# Fitting a minibinder to a Dabb family protein

A methionine on one helix of the target, a Dabb family protein from Eubacteriales, sits among side chains from the first and third helices of a 64-residue minibinder. Nearby, the binder's C-terminal tail reaches toward the target's strands.

Target sequence: MATYSADIKIGLSNWEVEAMIRHIVMWKFKEGADPSEFLSRLEGLYGTIECIRALSVRRSAVENAEFDAVLTSDFDTLEDVERYKTDPRHMEVAALCKQICVSRCAIDVEV

Starting binder: SREERQRERIAALQRILGEDDSPESAEPKRLVAQAQAAFDAGDFDRAGELIERLIRLYFEGVQV

Computed backbone of the complex, before any changes:
């Protein structure tokens, strides 16, 4: 699990406050679908797509939950999130998701 | 480079869409053909706009 928080540089002033973007997505998959390939390849984007600062994929610990899996990922900027979304390798993974996803929610927050 | 990244995006979209015979893929296929034509003509701004529109249309609701 990536444990990362926004850094606030302590010094003579707070002018060096860093902002990061945390990109969070949750999915519900079609009943009977096996999301293993999608989730495995999604995890594999870390270390492949350079702008990803951190990435974690987890399955729901609860049966019959509203969502089955969650992505938590960190980027320096919203521009980097867009670079990630338009990367050919990401698009291949999104195509796998498209086959099995029935609902999705997402949020990008400053951290 | 921007040109190389755009070429790679178009190639990936052509491969993904080539494996999709659903009616949903008809407009994305038209858009990627237009993007390729704009790219070949050196109009990289238009190719980029078409690619971004295609990505929003095709991956709506499933972006990761």
């Amino acid at each position: 699990m990536a444990t990362y928080s926004a850094d606030i540089k302590i010094g003579l002033s707070n002018w060096e406050v860093e902002a990061m973007i945390r990109h969070i997505v949750m999915w519900k998959f079609k009943e009977g679908a096996d999301p293993s390939e999608f989730l495995s390849r999604l995890e594999g984007l870390y270390g492949t797509i350079e702008c990803i600062r951190a990435l974690s994929v987890r399955r729901s610990a609860v049966e019959n939950a509203e969502f089955d899996a969650v992505l938590t990922s960190d980027f320096d900027t919203l521009e980097d999130v867009e670079r990630y979304k338009t990367d050919p390798r990401h698009m291949e993974v999104a195509a796998l998701c498209k086959q099995i996803c029935v609902s999705r929610c997402a949020i990008d927050v400053e951290v | 480079s921007r040109e190389e990244r755009q070429r790679e995006r178009i190639a990936a979209l052509q491969r993904i869409l080539g494996e999709d015979d659903s009616p949903e893929s008809a407009e994305p296929k038209r858009l990627v053909a237009q993007a390729q034509a704009a790219f070949d003509a050196g109009d990289f701004d238009r190719a980029g706009e078409l690619i971004e529109r295609l990505i929003r249309l095709y991956f709506e609701g499933v972006q990761v």

Every structure and outcome here is a computed prediction, not a measurement.

At the start, binder residues R9, L13, I16, I55 and F59 surround that methionine, target M91. Binder E24 and Y58 meet target K98, and the binder's last residue, V64, nestles among target W27, F38, L42, H90 and C97. Each round makes one substitution in the running best, initially the starting binder, and compares the two.

## Round 1: V62Y

Could V62Y weaken the interaction with the target?

Result: Unlikely; it is predicted to stay similar. In the binder's tail, tyrosine lies against target K98 and C101 just as valine does. The larger ring finds no new partner, and valine stays.

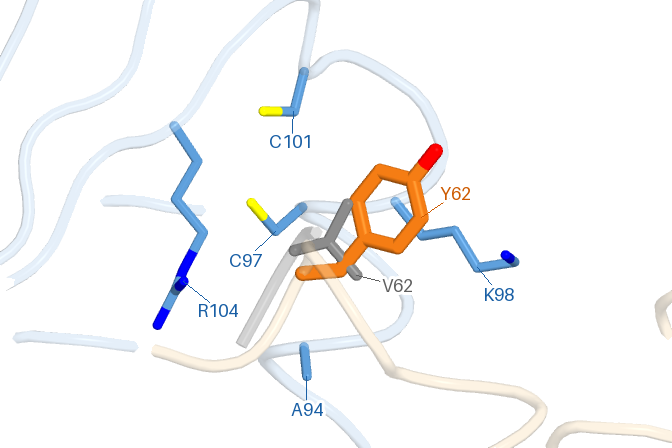
V62Y near target K98 and C101, with the old side chain gray, the new one orange and target residues blue. Each close-up shows one of several predicted models, with close polar atoms joined by dashes; the description keeps to bonds found in a majority of the models.

## Round 2: Q63Y

What happens to binding when the binder carries Q63Y?

Result: Predicted binding stays level. This tail position keeps its backbone hydrogen bond to target R104, and the ring adds contact with target K85. That brings no evident benefit, so tyrosine is not adopted.

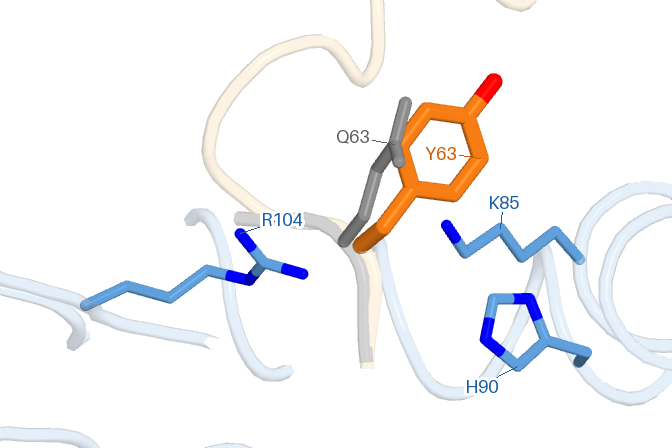
Q63Y with target K85, H90 and R104.

## Round 3: A12F

Is the interaction likely to be reinforced by A12F?

Result: No, it is predicted to be severely undermined. Alanine in the binder's first helix rests against target P88, whereas the variant cannot be placed reliably on the target. A phenyl ring may be too bulky for this close approach. Alanine stays.

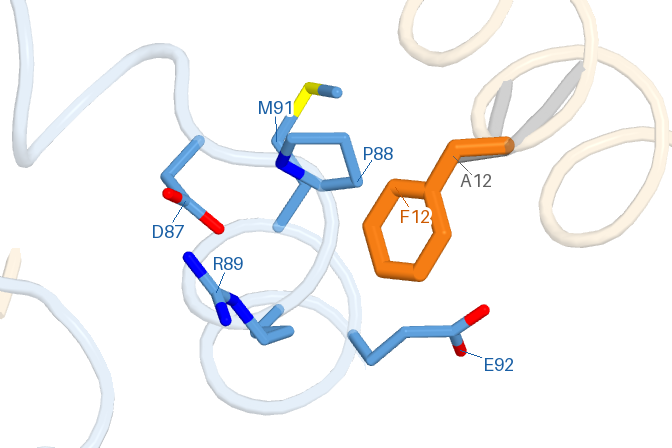
A12F laid onto the earlier design's pose, near target P88, M91 and E92.

## Round 4: L13F

If L13F were the only difference from the running best, would binding remain the same?

Result: Yes, it is expected to be about the same. From the first helix, phenylalanine meets target M91 as leucine does, keeping the contact hydrophobic. Shifts elsewhere, including loss of the salt bridge from binder E24 to target K98, have little net effect. Leucine is retained.

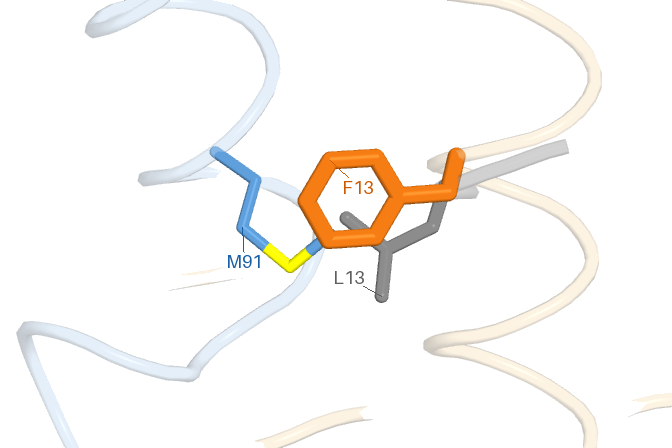
L13F beside target M91.

## Round 5: V62D

Could V62D weaken the interaction?

Result: Unlikely; modelled binding is similar. Aspartate gives up valine's contact with target C101 but forms a salt bridge with target K98. The gain and loss may offset each other, and valine remains.

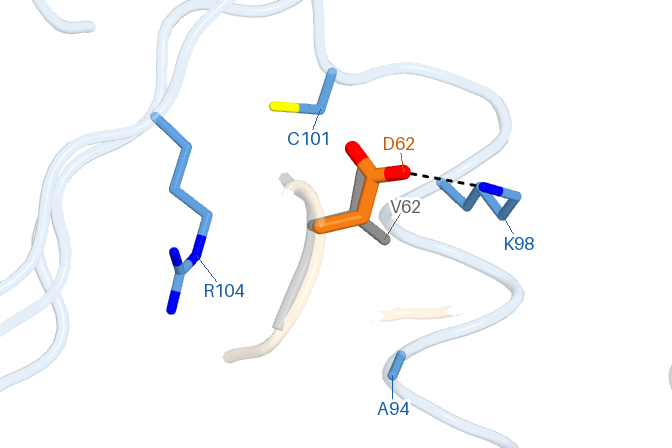
V62D with target A94, K98, C101 and R104.

## Round 6: Q63E

What happens to binding when the binder carries Q63E?

Result: Binding is predicted to improve. Glutamine offers only a backbone hydrogen bond to target R104. Glutamate forms salt bridges with target K85 and R104, and its backbone bonds to target W27. Binder G61 now makes a backbone bond to target R104, and binder V64 gains contact with target A94.

The two side chains are similar in size, so a negative charge near basic residues is the likely cause. Q63E is carried forward.

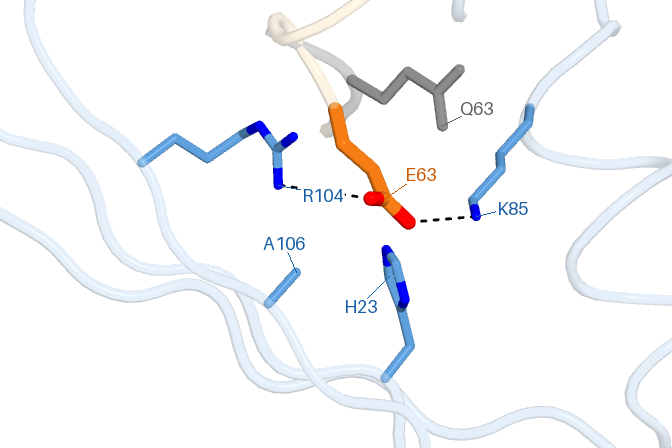
Q63E with target H23, K85, R104 and A106.

## Round 7: E8L

Is the interaction likely to be reinforced by E8L?

Result: No, the prediction leaves it as is. Either side chain only grazes target P88 from the first helix, giving leucine little to bury. Backbone bonds from binder G61 to target R104 and binder V64 to target H23 disappear at no apparent cost. Leucine is not adopted.

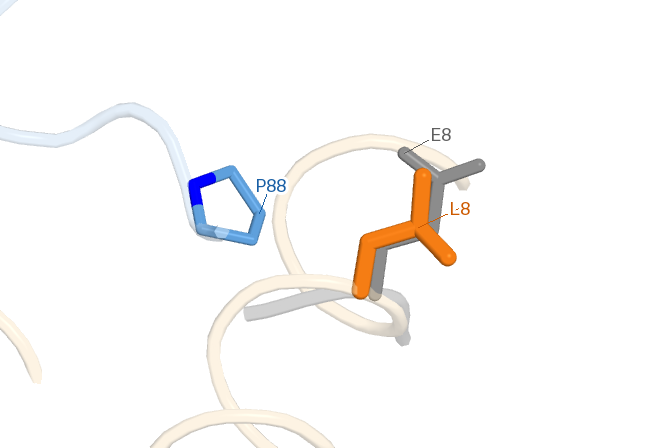
E8L near target P88.

## Round 8: L13I

If L13I were the only difference from the running best, would binding remain the same?

Result: No, it is expected to decrease. Isoleucine still contacts target M91, but branching next to the backbone may suit this helical position less well. Binder G61 loses its bond to target R104, although that loss is tolerated in round 7. Leucine stays.

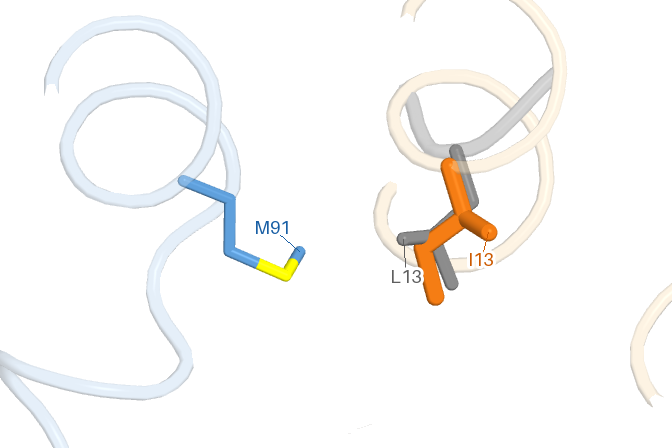
L13I beside target M91.

## Round 9: L54T

Could L54T weaken the interaction?

Result: Unlikely; on this running best it is predicted to stay similar. Neither residue makes lasting contact with the target from the third helix. Binder R9 gains contact with target T86, while binder G61 loses its bond to target R104. Leucine is retained.

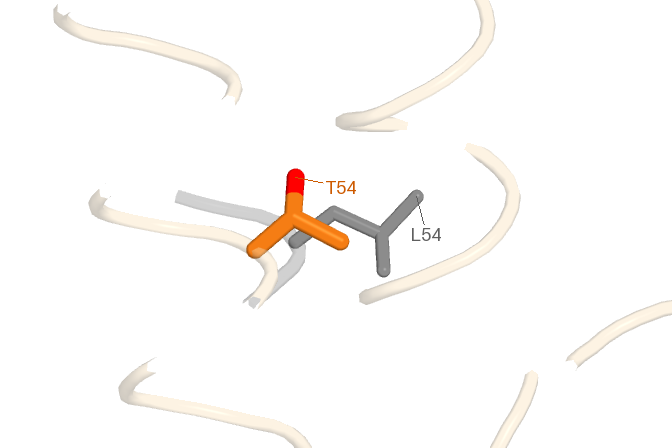
L54T, with no target residue close enough to draw.

## Round 10: E63V

What happens to binding when the binder carries E63V?

Result: Predicted binding deteriorates. Valine touches target K85 but cannot form glutamate's salt bridges, and its backbone bonds to target R104 instead of W27. Hydrogen bonds from binder R9 to the target T86 backbone and binder G61 to target R104 also go. This supports a role for the charge, and glutamate stays.

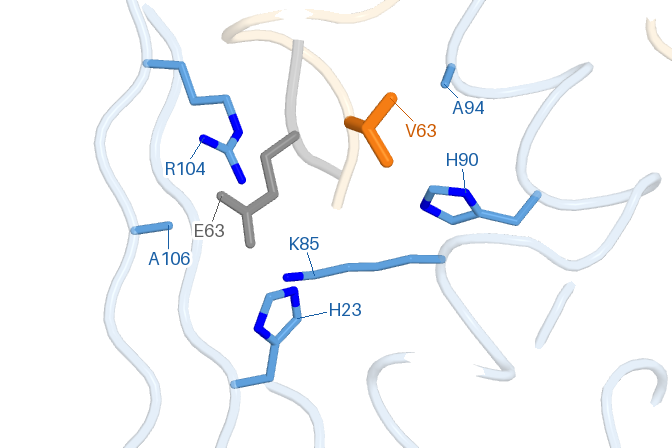
E63V with target H23, K85, R104 and A106.

## Round 11: E8P

Is the interaction likely to be reinforced by E8P?

Result: Yes, it is predicted to be reinforced. Proline, like glutamate, only brushes target P88, so the contacts do not explain the gain. Since leucine also removes the charge without helping, proline's backbone constraint may be what matters, though it usually disrupts helices. E8P is carried forward.

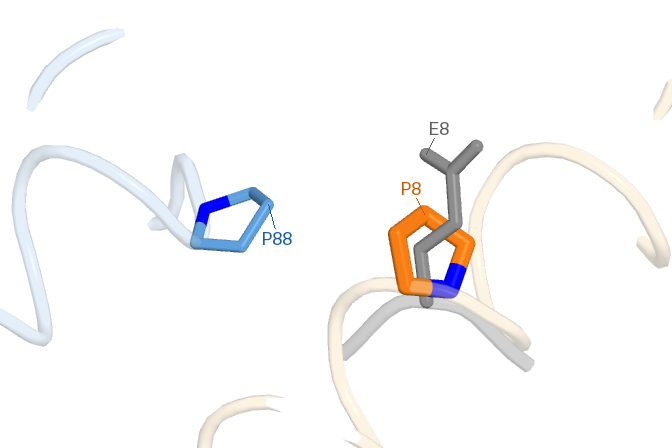
E8P near target P88.

## Round 12: G61Q

If G61Q were the only difference from the running best, would binding remain the same?

Result: No, computed binding decreases. Glycine's backbone bond to target R104 gives way to glancing contact with target C101 and R104, although binder E63 gains contact with target K85. Glycine may allow a bend in the tail that glutamine adopts less easily, and it stays.

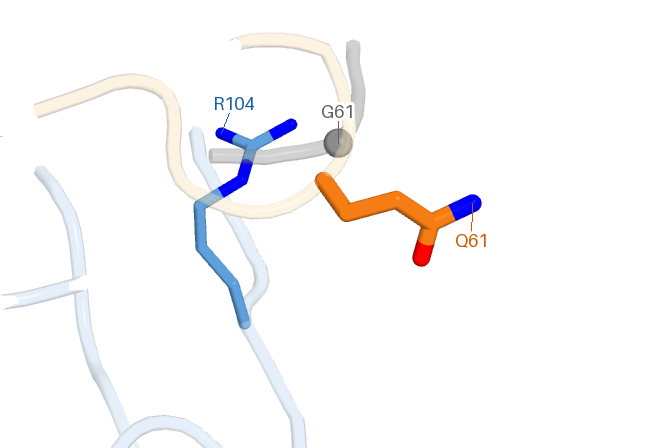
G61Q beside target R104.

## Round 13: L13H

Could L13H weaken the interaction?

Result: Unlikely; it is expected to stay similar. Histidine keeps leucine's contact with target M91, though binder R9 loses its own. Like phenylalanine, it offers a flat ring, which may cover methionine adequately despite being more polar. Leucine remains.

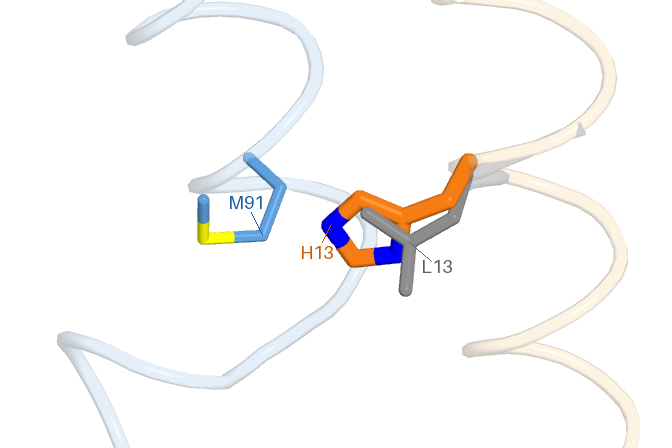
L13H beside target M91.

## Round 14: R15K

What happens to binding when the binder carries R15K?

Result: Modelled binding stays level. Lysine preserves the salt bridge from the first helix to target E92, suggesting that either positive side chain serves. Arginine is retained.

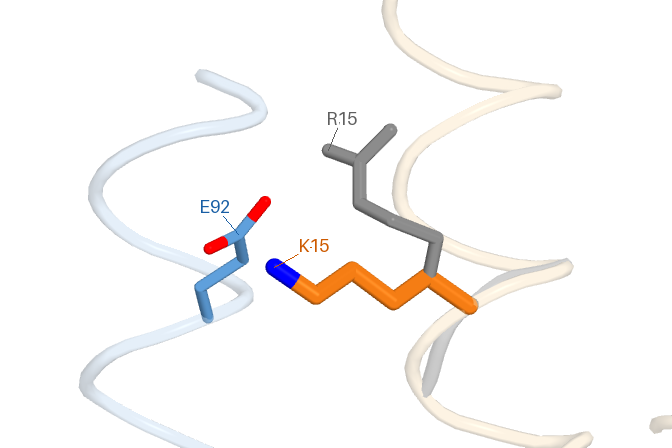
R15K beside target E92.

## Round 15: L13Q

Is the interaction likely to be reinforced by L13Q?

Result: No, it is predicted to be undermined. Glutamine hardly reaches target M91, and binder R9 also loses contact with that residue. A flexible polar chain probably covers methionine less well than leucine or a ring does. Leucine stays.

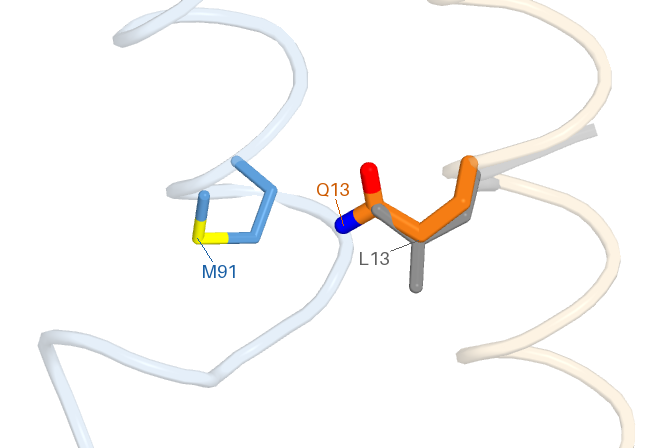
L13Q beside target M91.

## Round 16: R5W

If R5W were the only difference from the running best, would binding remain the same?

Result: No, it is expected to increase. Early in the first helix, both arginine and tryptophan merely skim target T86, leaving the gain unexplained by contacts. Removing a positive charge near binder R9 might help, but that is conjecture. R5W is carried forward.

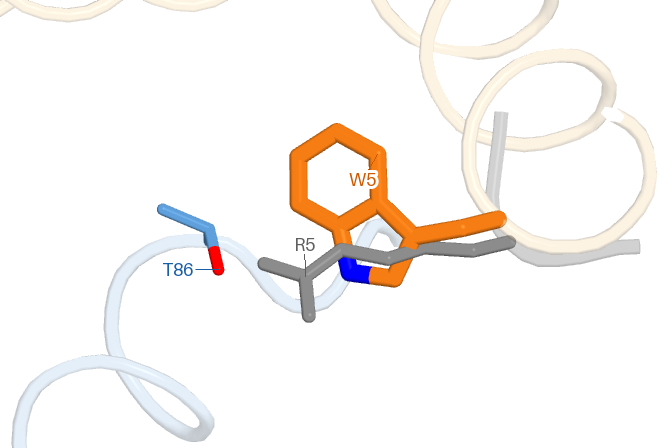
R5W near target T86.

## Round 17: Y58K

Could Y58K weaken the interaction?

Result: Yes, it is predicted to weaken it greatly. Tyrosine in the third helix lies against target K98 and bonds to it through the backbone. Lysine keeps that bond but replaces the ring with a positive charge beside another.

Binder E24 loses its salt bridge to target K98, binder G61 its bond to target R104, and binder E63 a contact with target V25. Repulsion and lost packing probably both contribute. Tyrosine stays.

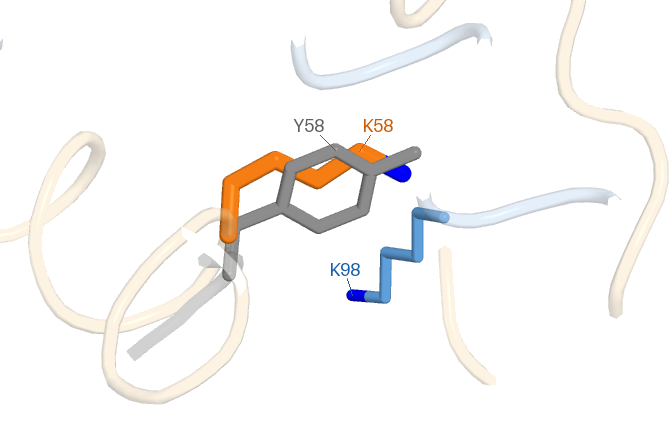
Y58K beside target K98.

## Round 18: L54T

What happens to binding with L54T, now that the binder also carries R5W+E8P?

Result: Predicted binding deteriorates. Position 54 still has no persistent target partner, but the tail shifts. Binder E63 loses its contacts with target V25 and W27 and replaces binder G61 in bonding to target R104. Threonine, a poorer helix former, may unsettle the helix leading into the tail, though round 9 suggests that any cost depends on the surrounding sequence. Leucine stays.

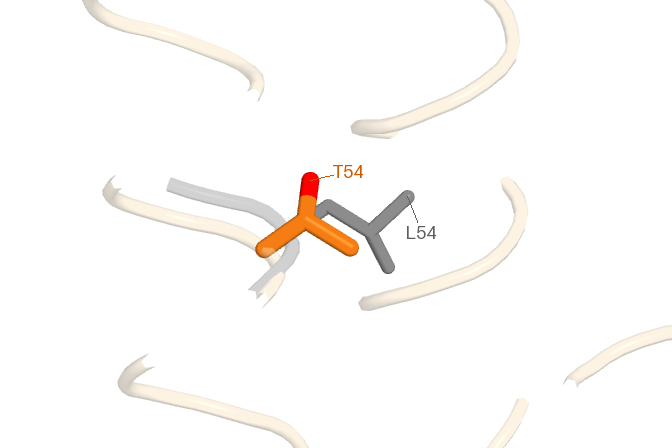
L54T, with no target residue near enough to show.

## Round 19: E19A

Is the interaction likely to be reinforced by E19A?

Result: No, it is predicted to be left as is. Neither glutamate nor alanine engages the target consistently from this first-helix position, so the charge appears dispensable. The running best is unchanged.

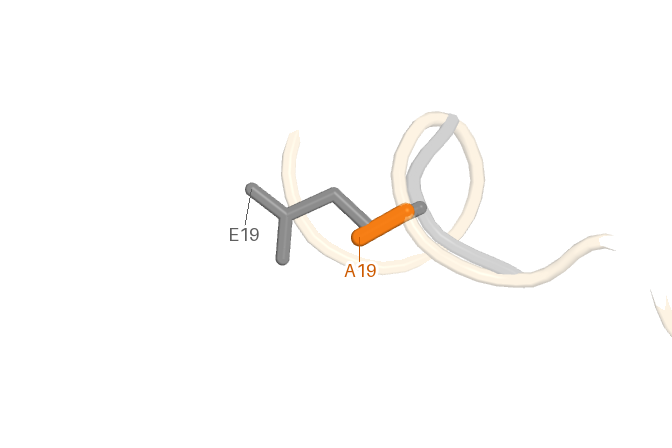
E19A, with no target residue close enough to draw.

## The overall best: R5W+E8P+Q63E

The running best from round 16 finishes on top, with predicted binding far better than that of the start.

Final binder: SREEWQRPRIAALQRILGEDDSPESAEPKRLVAQAQAAFDAGDFDRAGELIERLIRLYFEGVEV

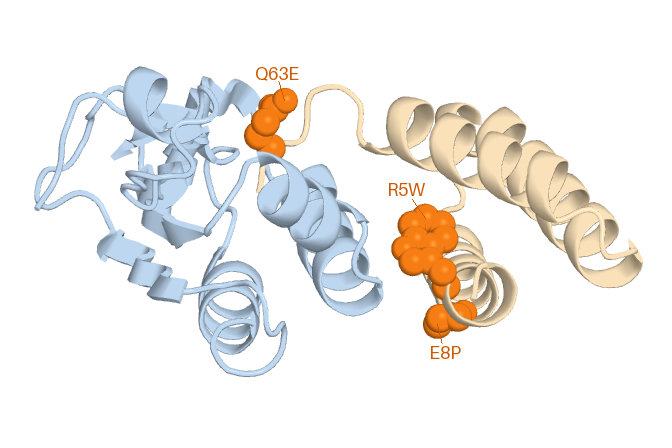
The final complex, with the target pale blue, the binder pale orange and the R5W+E8P+Q63E side chains as orange spheres.

## What this target wants from a binder

The predictions favor a largely hydrophobic cover over target M91, supplied by binder L13, I16, I55 and F59, with binder R9 alongside bonding to the target T86 backbone. At binder position 13, leucine, phenylalanine and histidine serve, while isoleucine and glutamine fare worse. Small alanine suits position 12 opposite target P88, and arginine or lysine at position 15 pairs with target E92.

Around target K98, the favored arrangement is binder Y58 with acidic E24. In the binder's tail, the predictions favor glycine at 61 and glutamate at 63, while 62 tolerates varied chemistry. Charge may be only part of glutamate's value, since in the final model it lies against target V25, R104 and A106 and bonds to W27 without the earlier salt bridges. Binder V64, never varied, occupies a hydrophobic pocket, its backbone bonded to target H23, Y84 and H90.

At the edge of the interface, binder W5 and P8 are favored for reasons the contacts leave open, and leucine is safer than threonine at 54. The predictions weigh most heavily against a bulky ring at binder position 12 and a positive side chain at 58, beside target K98.